A binder for this site on a putative inner membrane protein from Buttiauxella noackiae has to deal with two kinds of chemistry at once. Strands present aromatic and aliphatic side chains, while an adjoining loop offers polar side chains and exposed backbone, and acidic residues lie nearby. Covering the greasy groups is generally favorable, but any polar group that loses its water needs a new partner.

Target sequence: MRFQSDVKHAIKVIGNEIVKSQDSFLVIKKNGQSIDLIQDNQVAFLKKGMITLHRVDDGMLTNYIKAPAIIGLGHVCDSNLNHFIQCETECSMWVVDTKVMFDIFSEKDLWKNAFFIIRKYLYLFLT

Starting nanobody (VHH) sequence: EVQLVESGGGLVQAGGSLRLSCVASGITISNGATAWYRQPPGNERDWVATITKVGTIYADSVKGRFTVSRDNAKNTLYLQMNSLEPEDTATYYCWDRPNGIWGQGTLVTVSS

The two are predicted to dock like this:
Amino acid sequence: MRFQSDVKHAIKVIGNEIVKSQDSFLVIKKNGQSIDLIQDNQVAFLKKGMITLHRVDDGMLTNYIKAPAIIGLGHVCDSNLNHFIQCETECSMWVVDTKVMFDIFSEKDLWKNAFFIIRKYLYLFLT
Amino acid sequence: EVQLVESGGGLVQAGGSLRLSCVASGITISNGATAWYRQPPGNERDWVATITKVGTIYADSVKGRFTVSRDNAKNTLYLQMNSLEPEDTATYYCWDRPNGIWGQGTLVTVSS
């Protein structure tokens, strides 16, 4: 309960900062399209839709995430991310460069909130 | 007056190239993200490319063919479109994130 409440709050706060950023932009993806935040060094606030996580090695579906969510923070912890992301529905998201996101975390004292989101991603990868 | 004005659209054969311009007045486009979107006939507006202070990002459908750039001295955003395909047919809009404004659009038609 408390962990999920902290994650939900972190998503709200960080999502608001992404939408407010003058360096963010809106992307709409169709069902079945992939999201490659690793290659583009991007963090996204998923406002609408559902995505699936797949292992790179075998394509196995490992999890799914419904909006609202922050995605792309996984490469903070591991430069060799083992999953790729696909849209299961039409998805709308606000996107910002990772370097800009880190500056926001430092300026607004949000690294604690970011940690809750990163920790949630680690749990998803245990399966 | 604050506005973005696109130009450079037109009719081009598949495989051809066009360069779009978006001239800003009343605002400075170097302050944040500026982007190109496109609206194909009968479809919703799709994201194409963004330029920020830290780099450029492209939709998968245009990577390697399109290049976004920004000339801060001329207050102008550009989209160089190479290897054009019929699926690139759309009205192209520029968008300025800090001020939340759109241009009027410029039509690009790619014939087979």

The structures and binding effects described here, however plausible, are computed rather than measured. Residues are numbered sequentially along each chain, not by an antibody scheme.

In the starting model, the binder's Trp47, Thr50, Ile57 and Trp95 gather around target Phe25. Binder Ala33 in CDR1, with Arg97 and Pro98 in CDR3, meets the target loop running from Ser21 to Ser24. Each design is made from the running best and compared with it, beginning with this nanobody.

What is the expected binding outcome of V54I? Probably much diminished binding. In CDR2, binder Val54 rests against target Asp97. Isoleucine adds only a methylene group, yet the variant has no reliable modelled pose. Extra hydrocarbon beside a carboxylate may be unwelcome, but there are no new contacts to confirm this. Valine stays.

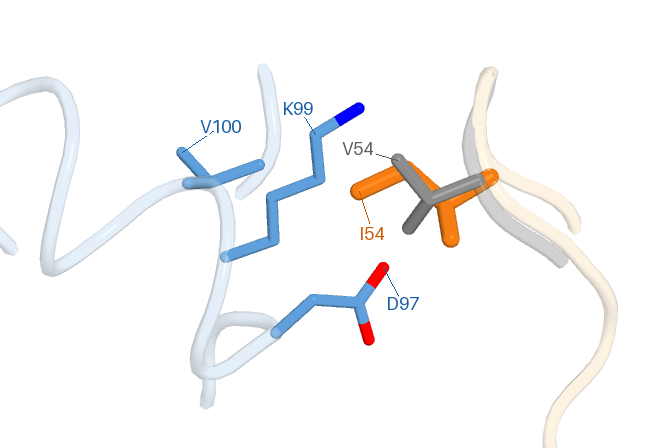
V54I, with the old side chain in gray, the new one in orange, and target Asp97, Lys99 and Val100 in blue. In every panel, a dashed line is a polar contact in that particular model; the text follows the consensus of the predictions, so the two can differ.

Is predicted binding worse or better with A33G and W95Y? Far worse. Binder Ala33 shares a backbone hydrogen bond with target Gln22 and touches Asp23, while binder Trp95 lies against the target's Phe25 and Trp94. The double mutant cannot be placed with confidence. Glycine may loosen CDR1, and tyrosine may cover less aromatic surface, but the two effects cannot be separated. Neither mutation is kept.

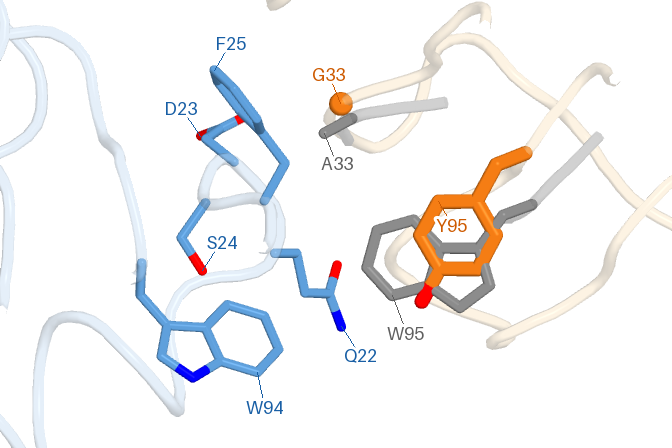
W95Y and A33G beside target Gln22, Asp23, Phe25 and Trp94.

Does the variant with T50V and T52K lose predicted affinity? Yes, a great deal. In CDR2, Thr50 contacts target Phe25, and Thr52 only grazes target Asp23. Valine replaces a hydroxyl with a methyl, and lysine brings a long, positive side chain. Although lysine might seem suited to an acidic neighbor, no dependable complex emerges, and the pair is dropped without revealing which mutation is responsible.

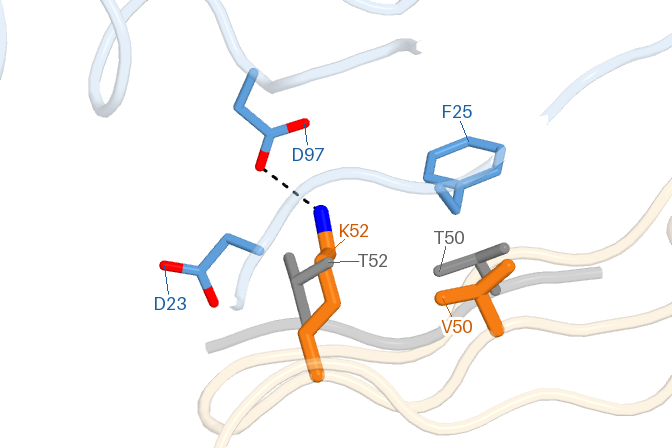
T50V and T52K with target Asp23, Phe25 and Asp97.

What is G100N expected to do to binding? Probably leave it about unchanged. Neither glycine nor asparagine at this CDR3 position keeps a lasting contact with the target, which fits the neutral result. The starting nanobody remains the running best.

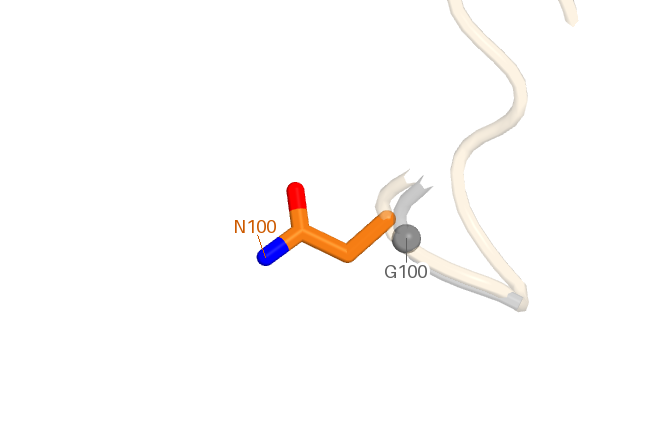
G100N, with no target residue near enough to be drawn.

Is modelled binding worse or better with T50L and V54N? Much worse. Leucine adds bulk where binder Thr50 meets target Phe25, and asparagine puts an amide where binder Val54 meets target Asp97. Either could disturb the fit of CDR2, but the resulting pose is too uncertain to tell. Both mutations are set aside.

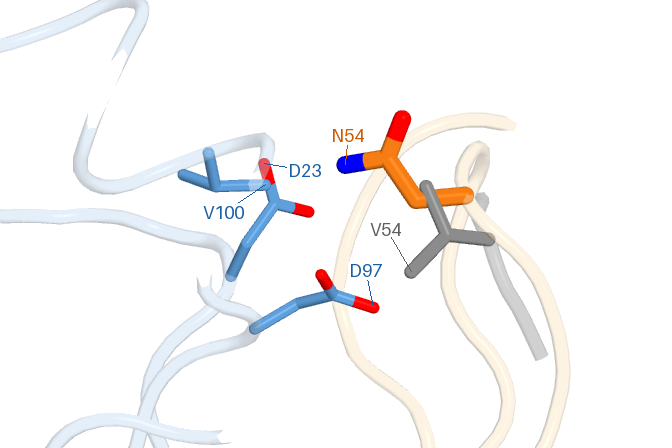
V54N near target Asp23, Asp97 and Val100.

Does the design carrying T52N and I57Y lose predicted affinity? No, it gains a large amount. Where binder Thr52 hardly reached target Asp23, Asn52 hydrogen-bonds to that residue's backbone and to target Asp97. Binder Tyr57 retains isoleucine's contacts with target Phe25 and Gln42, extends to Asp40 and Asp97, and hydrogen-bonds to the latter. Binder Lys53 also settles against target Asp23.

An amide and a phenol can both donate hydrogen bonds to a carboxylate, so the pair plausibly satisfies the acidic rim while keeping the phenylalanine covered. Neither CDR2 mutation can be credited alone, and both enter the running best.

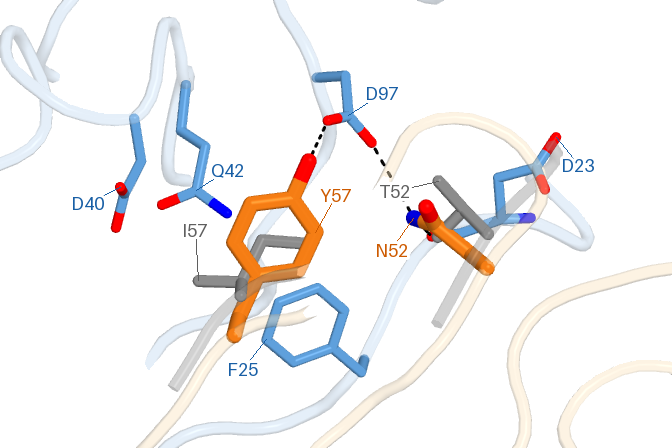
I57Y and T52N among target Asp23, Phe25, Asp40, Gln42 and Asp97.

What binding outcome is expected from S30G and N31T? Probably improved binding. In CDR1, position 30 has no stable target contact before or after, and position 31 merely brushes target Gln22 in both forms, so their own contacts do not explain the gain. Elsewhere, the backbone of binder Lys53 acquires a hydrogen bond to target Asp23, perhaps through a small shift in the loops. Both mutations are carried forward.

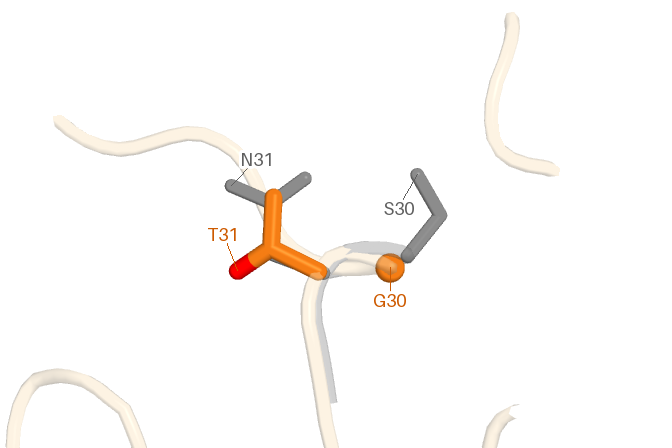
N31T and S30G, with no target residue close enough to appear.

Is predicted binding worse or better with A33P and P98Y? Worse. Binder Pro33 touches target Asp23 and Phe25 but gives up alanine's backbone hydrogen bond with Gln22, possibly because proline has no backbone NH. Binder Tyr98 leans on target Gln22, as proline did. In CDR2, Asn52 and Lys53 both lose their hydrogen bonds to target Asp23, suggesting that the disturbance spreads between loops. The running best stands.

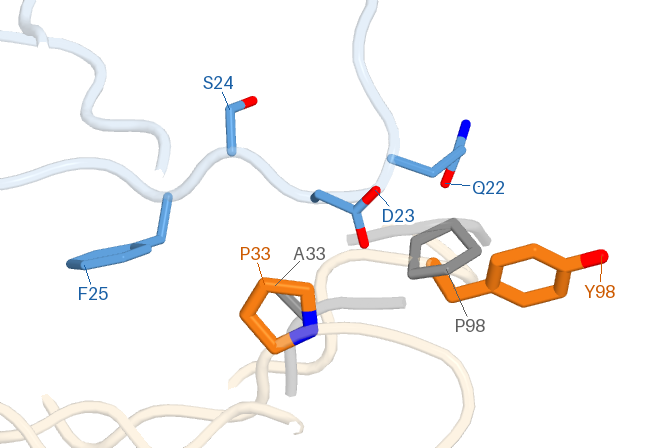
A33P and P98Y alongside target Gln22, Asp23, Ser24 and Phe25.

Does the T50F variant lose affinity in the prediction? Yes, and the loss is large. An aromatic partner for target Phe25 sounds attractive, but replacing the threonine that touches it leaves no trustworthy pose. Binder Trp47, Tyr57 and Trp95 already contact that ring, so there may be no room for another. The mutation is discarded.

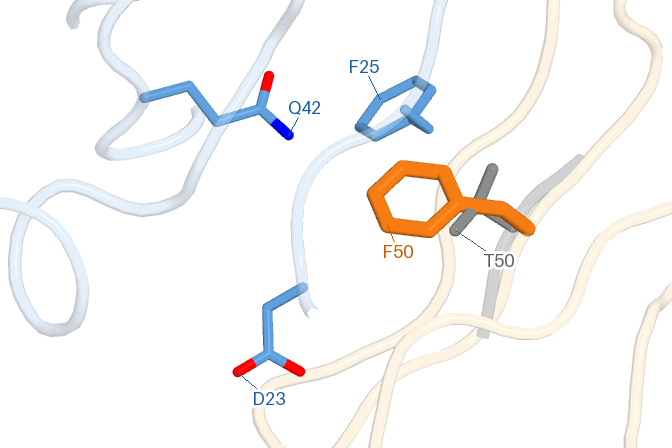
T50F with target Asp23, Phe25 and Gln42.

What is the expected binding outcome of T50N? Probably greatly diminished binding. Asparagine is much nearer to threonine in size, yet this design also lacks a credible placement, so bulk is unlikely to be the whole story. A flat, polar amide may be a poor substitute for threonine's branched shape against target Phe25. Binder Thr50 is retained.

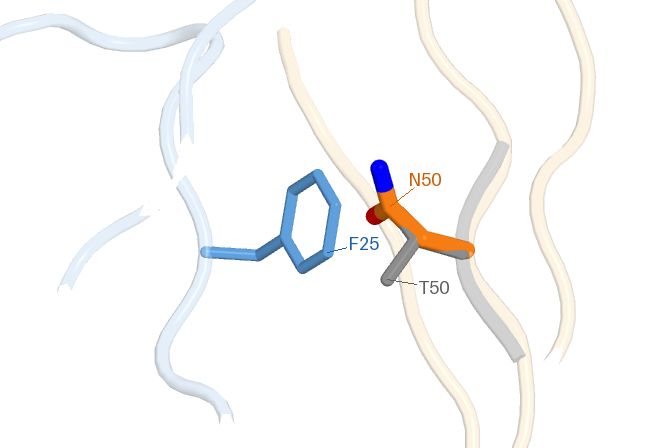
T50N next to target Phe25.

Is computed binding worse or better with R97K? Better. In CDR3, Arg97 hydrogen-bonds to the backbone of target Val19 and Ser21, and also to Ser24. Lysine preserves these bonds and the packing against target Gln22 and Trp94, shedding only the packing against Ser24. No added contact explains the gain, though a compact ammonium group may fit among the loop's oxygens more easily than a broad guanidinium. Lys97 joins the running best.

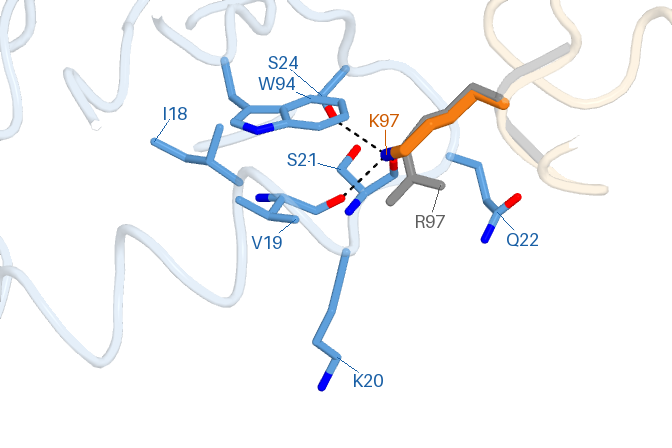
R97K with target Val19, Ser21, Gln22, Ser24 and Trp94.

Does the variant combining A33P and P98S lose predicted affinity? Yes, heavily. Binder Pro33 again picks up target Phe25 while forfeiting the backbone bond with Gln22, and binder Ser98 scarcely reaches that glutamine. Binder Asn52 and Lys53 lose packing against target Asp23, and Lys53 loses its backbone bond there too. A new contact between binder Lys97 and target Ser24 apparently does not compensate. Proline at 33 is a suspect in both designs containing it, but is not tested alone. Neither mutation is adopted.

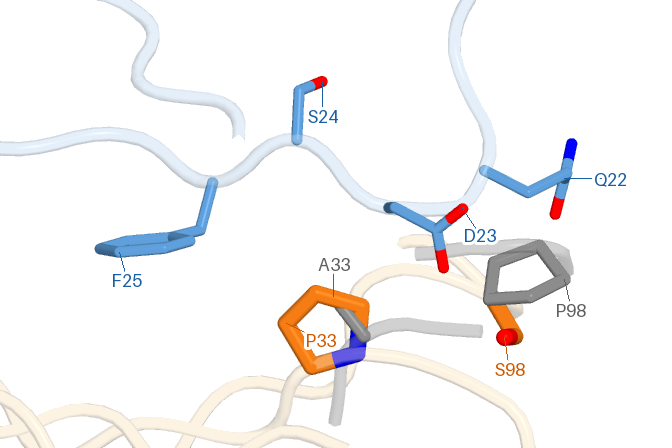
A33P and P98S beside target Gln22, Asp23, Ser24 and Phe25.

What should be expected of binding with G32S and Y57V? Probably a steep decline. Binder Ser32 contacts target Gln22 more fully than glycine did, and framework Lys63 gains a salt bridge to target Asp40. Binder Val57, however, touches only target Phe25, losing tyrosine's reach to Asp40, Gln42 and Asp97, hydrogen bond included. That loss is a plausible cause, although the serine may contribute. The design is not kept.

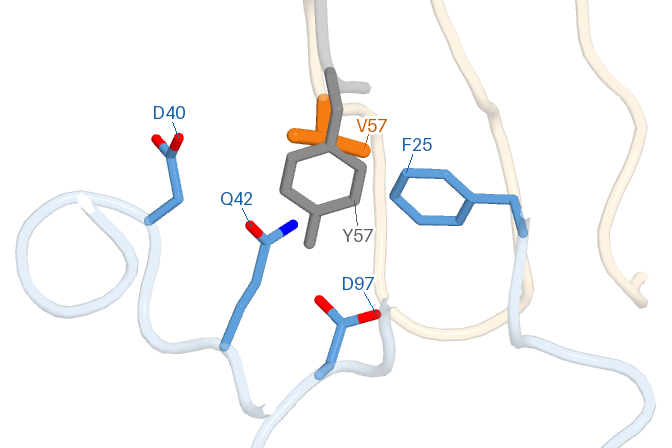
Y57V with target Phe25, Asp40, Gln42 and Asp97.

Is binding predicted to be worse or better with K97F and P98A? Far worse. Phenylalanine's side chain cannot supply the hydrogen bonds that binder Lys97 makes to target Val19, Ser21 and Ser24. Alanine removes the rigid proline ring that lies against target Gln22. With no convincing pose for the variant, both explanations remain inferences, and CDR3 stays as it is.

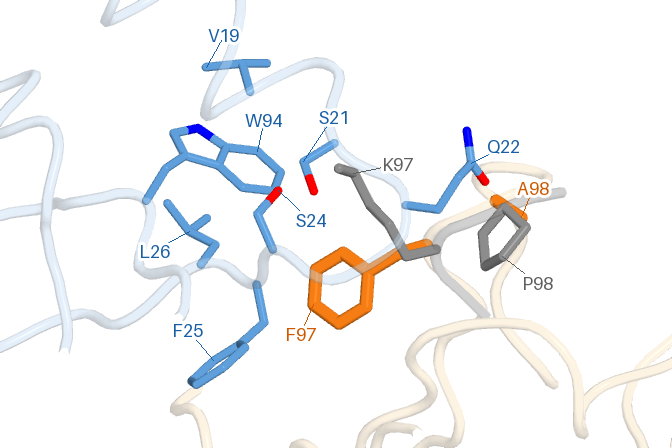
K97F and P98A, laid onto the earlier design's pose, with target Val19, Ser21, Gln22, Ser24 and Trp94.

Does the T50M variant lose modelled affinity? Yes, affinity is predicted to fall. Methionine still contacts target Phe25, as threonine does, but binder Tyr57 parts from that ring and binder Lys53 loses its backbone bond to target Asp23. The flexible chain may be accommodated at its neighbors' expense, which would fit a milder loss than with phenylalanine or asparagine. Threonine remains.

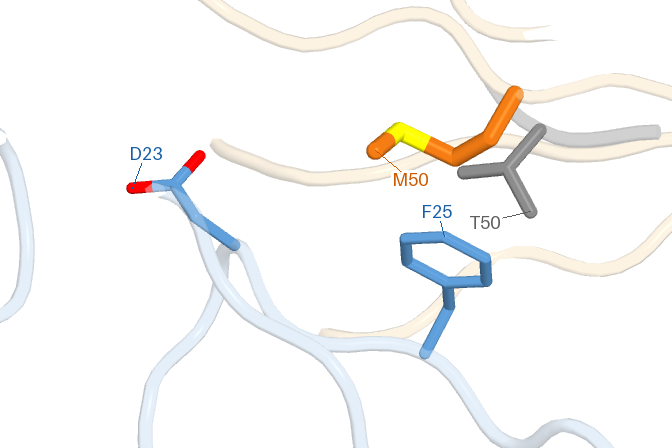
T50M near target Asp23 and Phe25.

What is the expected outcome for binding of N52Q with K97L? Probably a severe loss. Glutamine keeps the amide of binder Asn52 but lengthens its tether, which could spoil the bridge between target Asp23 and Asp97. Leucine has no counterpart to the ammonium group that binder Lys97 offers the target loop. The modelled complex is too uncertain to apportion the damage, and both mutations are left behind.

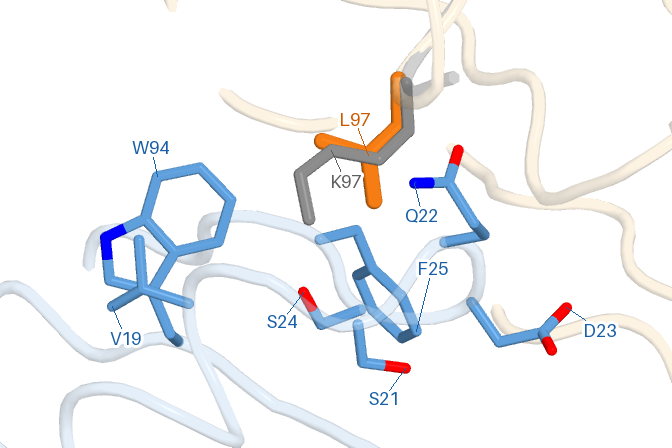
K97L, superimposed on the earlier design's pose, with target Val19, Ser21, Gln22, Ser24 and Trp94.

Is predicted binding worse or better with G32L? Much worse. Binder Gly32 only skims target Gln22 and Asp23, yet with leucine there the nanobody finds no reliable position. A bulky side chain may crowd the loop, or CDR1 may depend on a backbone shape that glycine adopts easily. Glycine is kept.

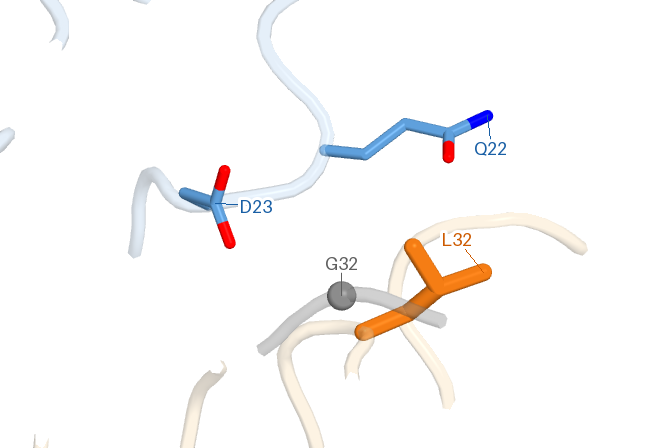
G32L beside target Gln22 and Asp23.

The best design overall carries S30G, N31T, T52N, I57Y and R97K. It is predicted to bind far better than the starting nanobody, and its interface is modelled with confidence.

Final sequence: EVQLVESGGGLVQAGGSLRLSCVASGITIGTGATAWYRQPPGNERDWVATINKVGTYYADSVKGRFTVSRDNAKNTLYLQMNSLEPEDTATYYCWDKPNGIWGQGTLVTVSS

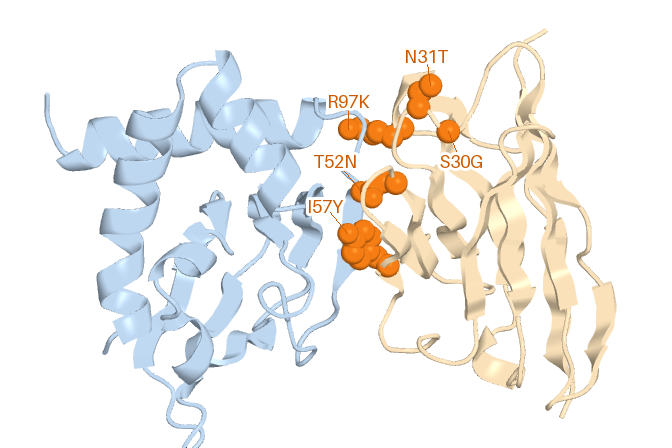
The whole final complex, with the target in pale blue, the binder in pale orange, and side chains that differ from the start as orange spheres.

The predictions favor a binder that surrounds target Phe25 with aromatic side chains and supplies hydrogen bonds to the polar groups around it. Binder Trp47, Trp95 and Tyr57 provide the aromatic cover, alongside a compact Thr50 that fares better than every replacement tried. In CDR2, the favored pairing is Asn52 with Tyr57, both bonding to target Asp97. Binder Lys53 adds a salt bridge to target Asp23, and binder Val54 rests against target Asp97 and Lys99.

Along the target loop, the predictions favor a positive hydrogen-bond donor at binder position 97, with lysine ahead of arginine. They also favor keeping the binder's small Gly32, the backbone bond of Ala33 and the packing of Pro98, with Gly30 and Thr31 as a pair that seems to help indirectly. They argue against replacing Thr50 or adding bulk at 32 or 54. Less certainly, since the evidence comes from paired mutations, they discourage proline at 33, a short side chain at 57 and a hydrophobic one at 97.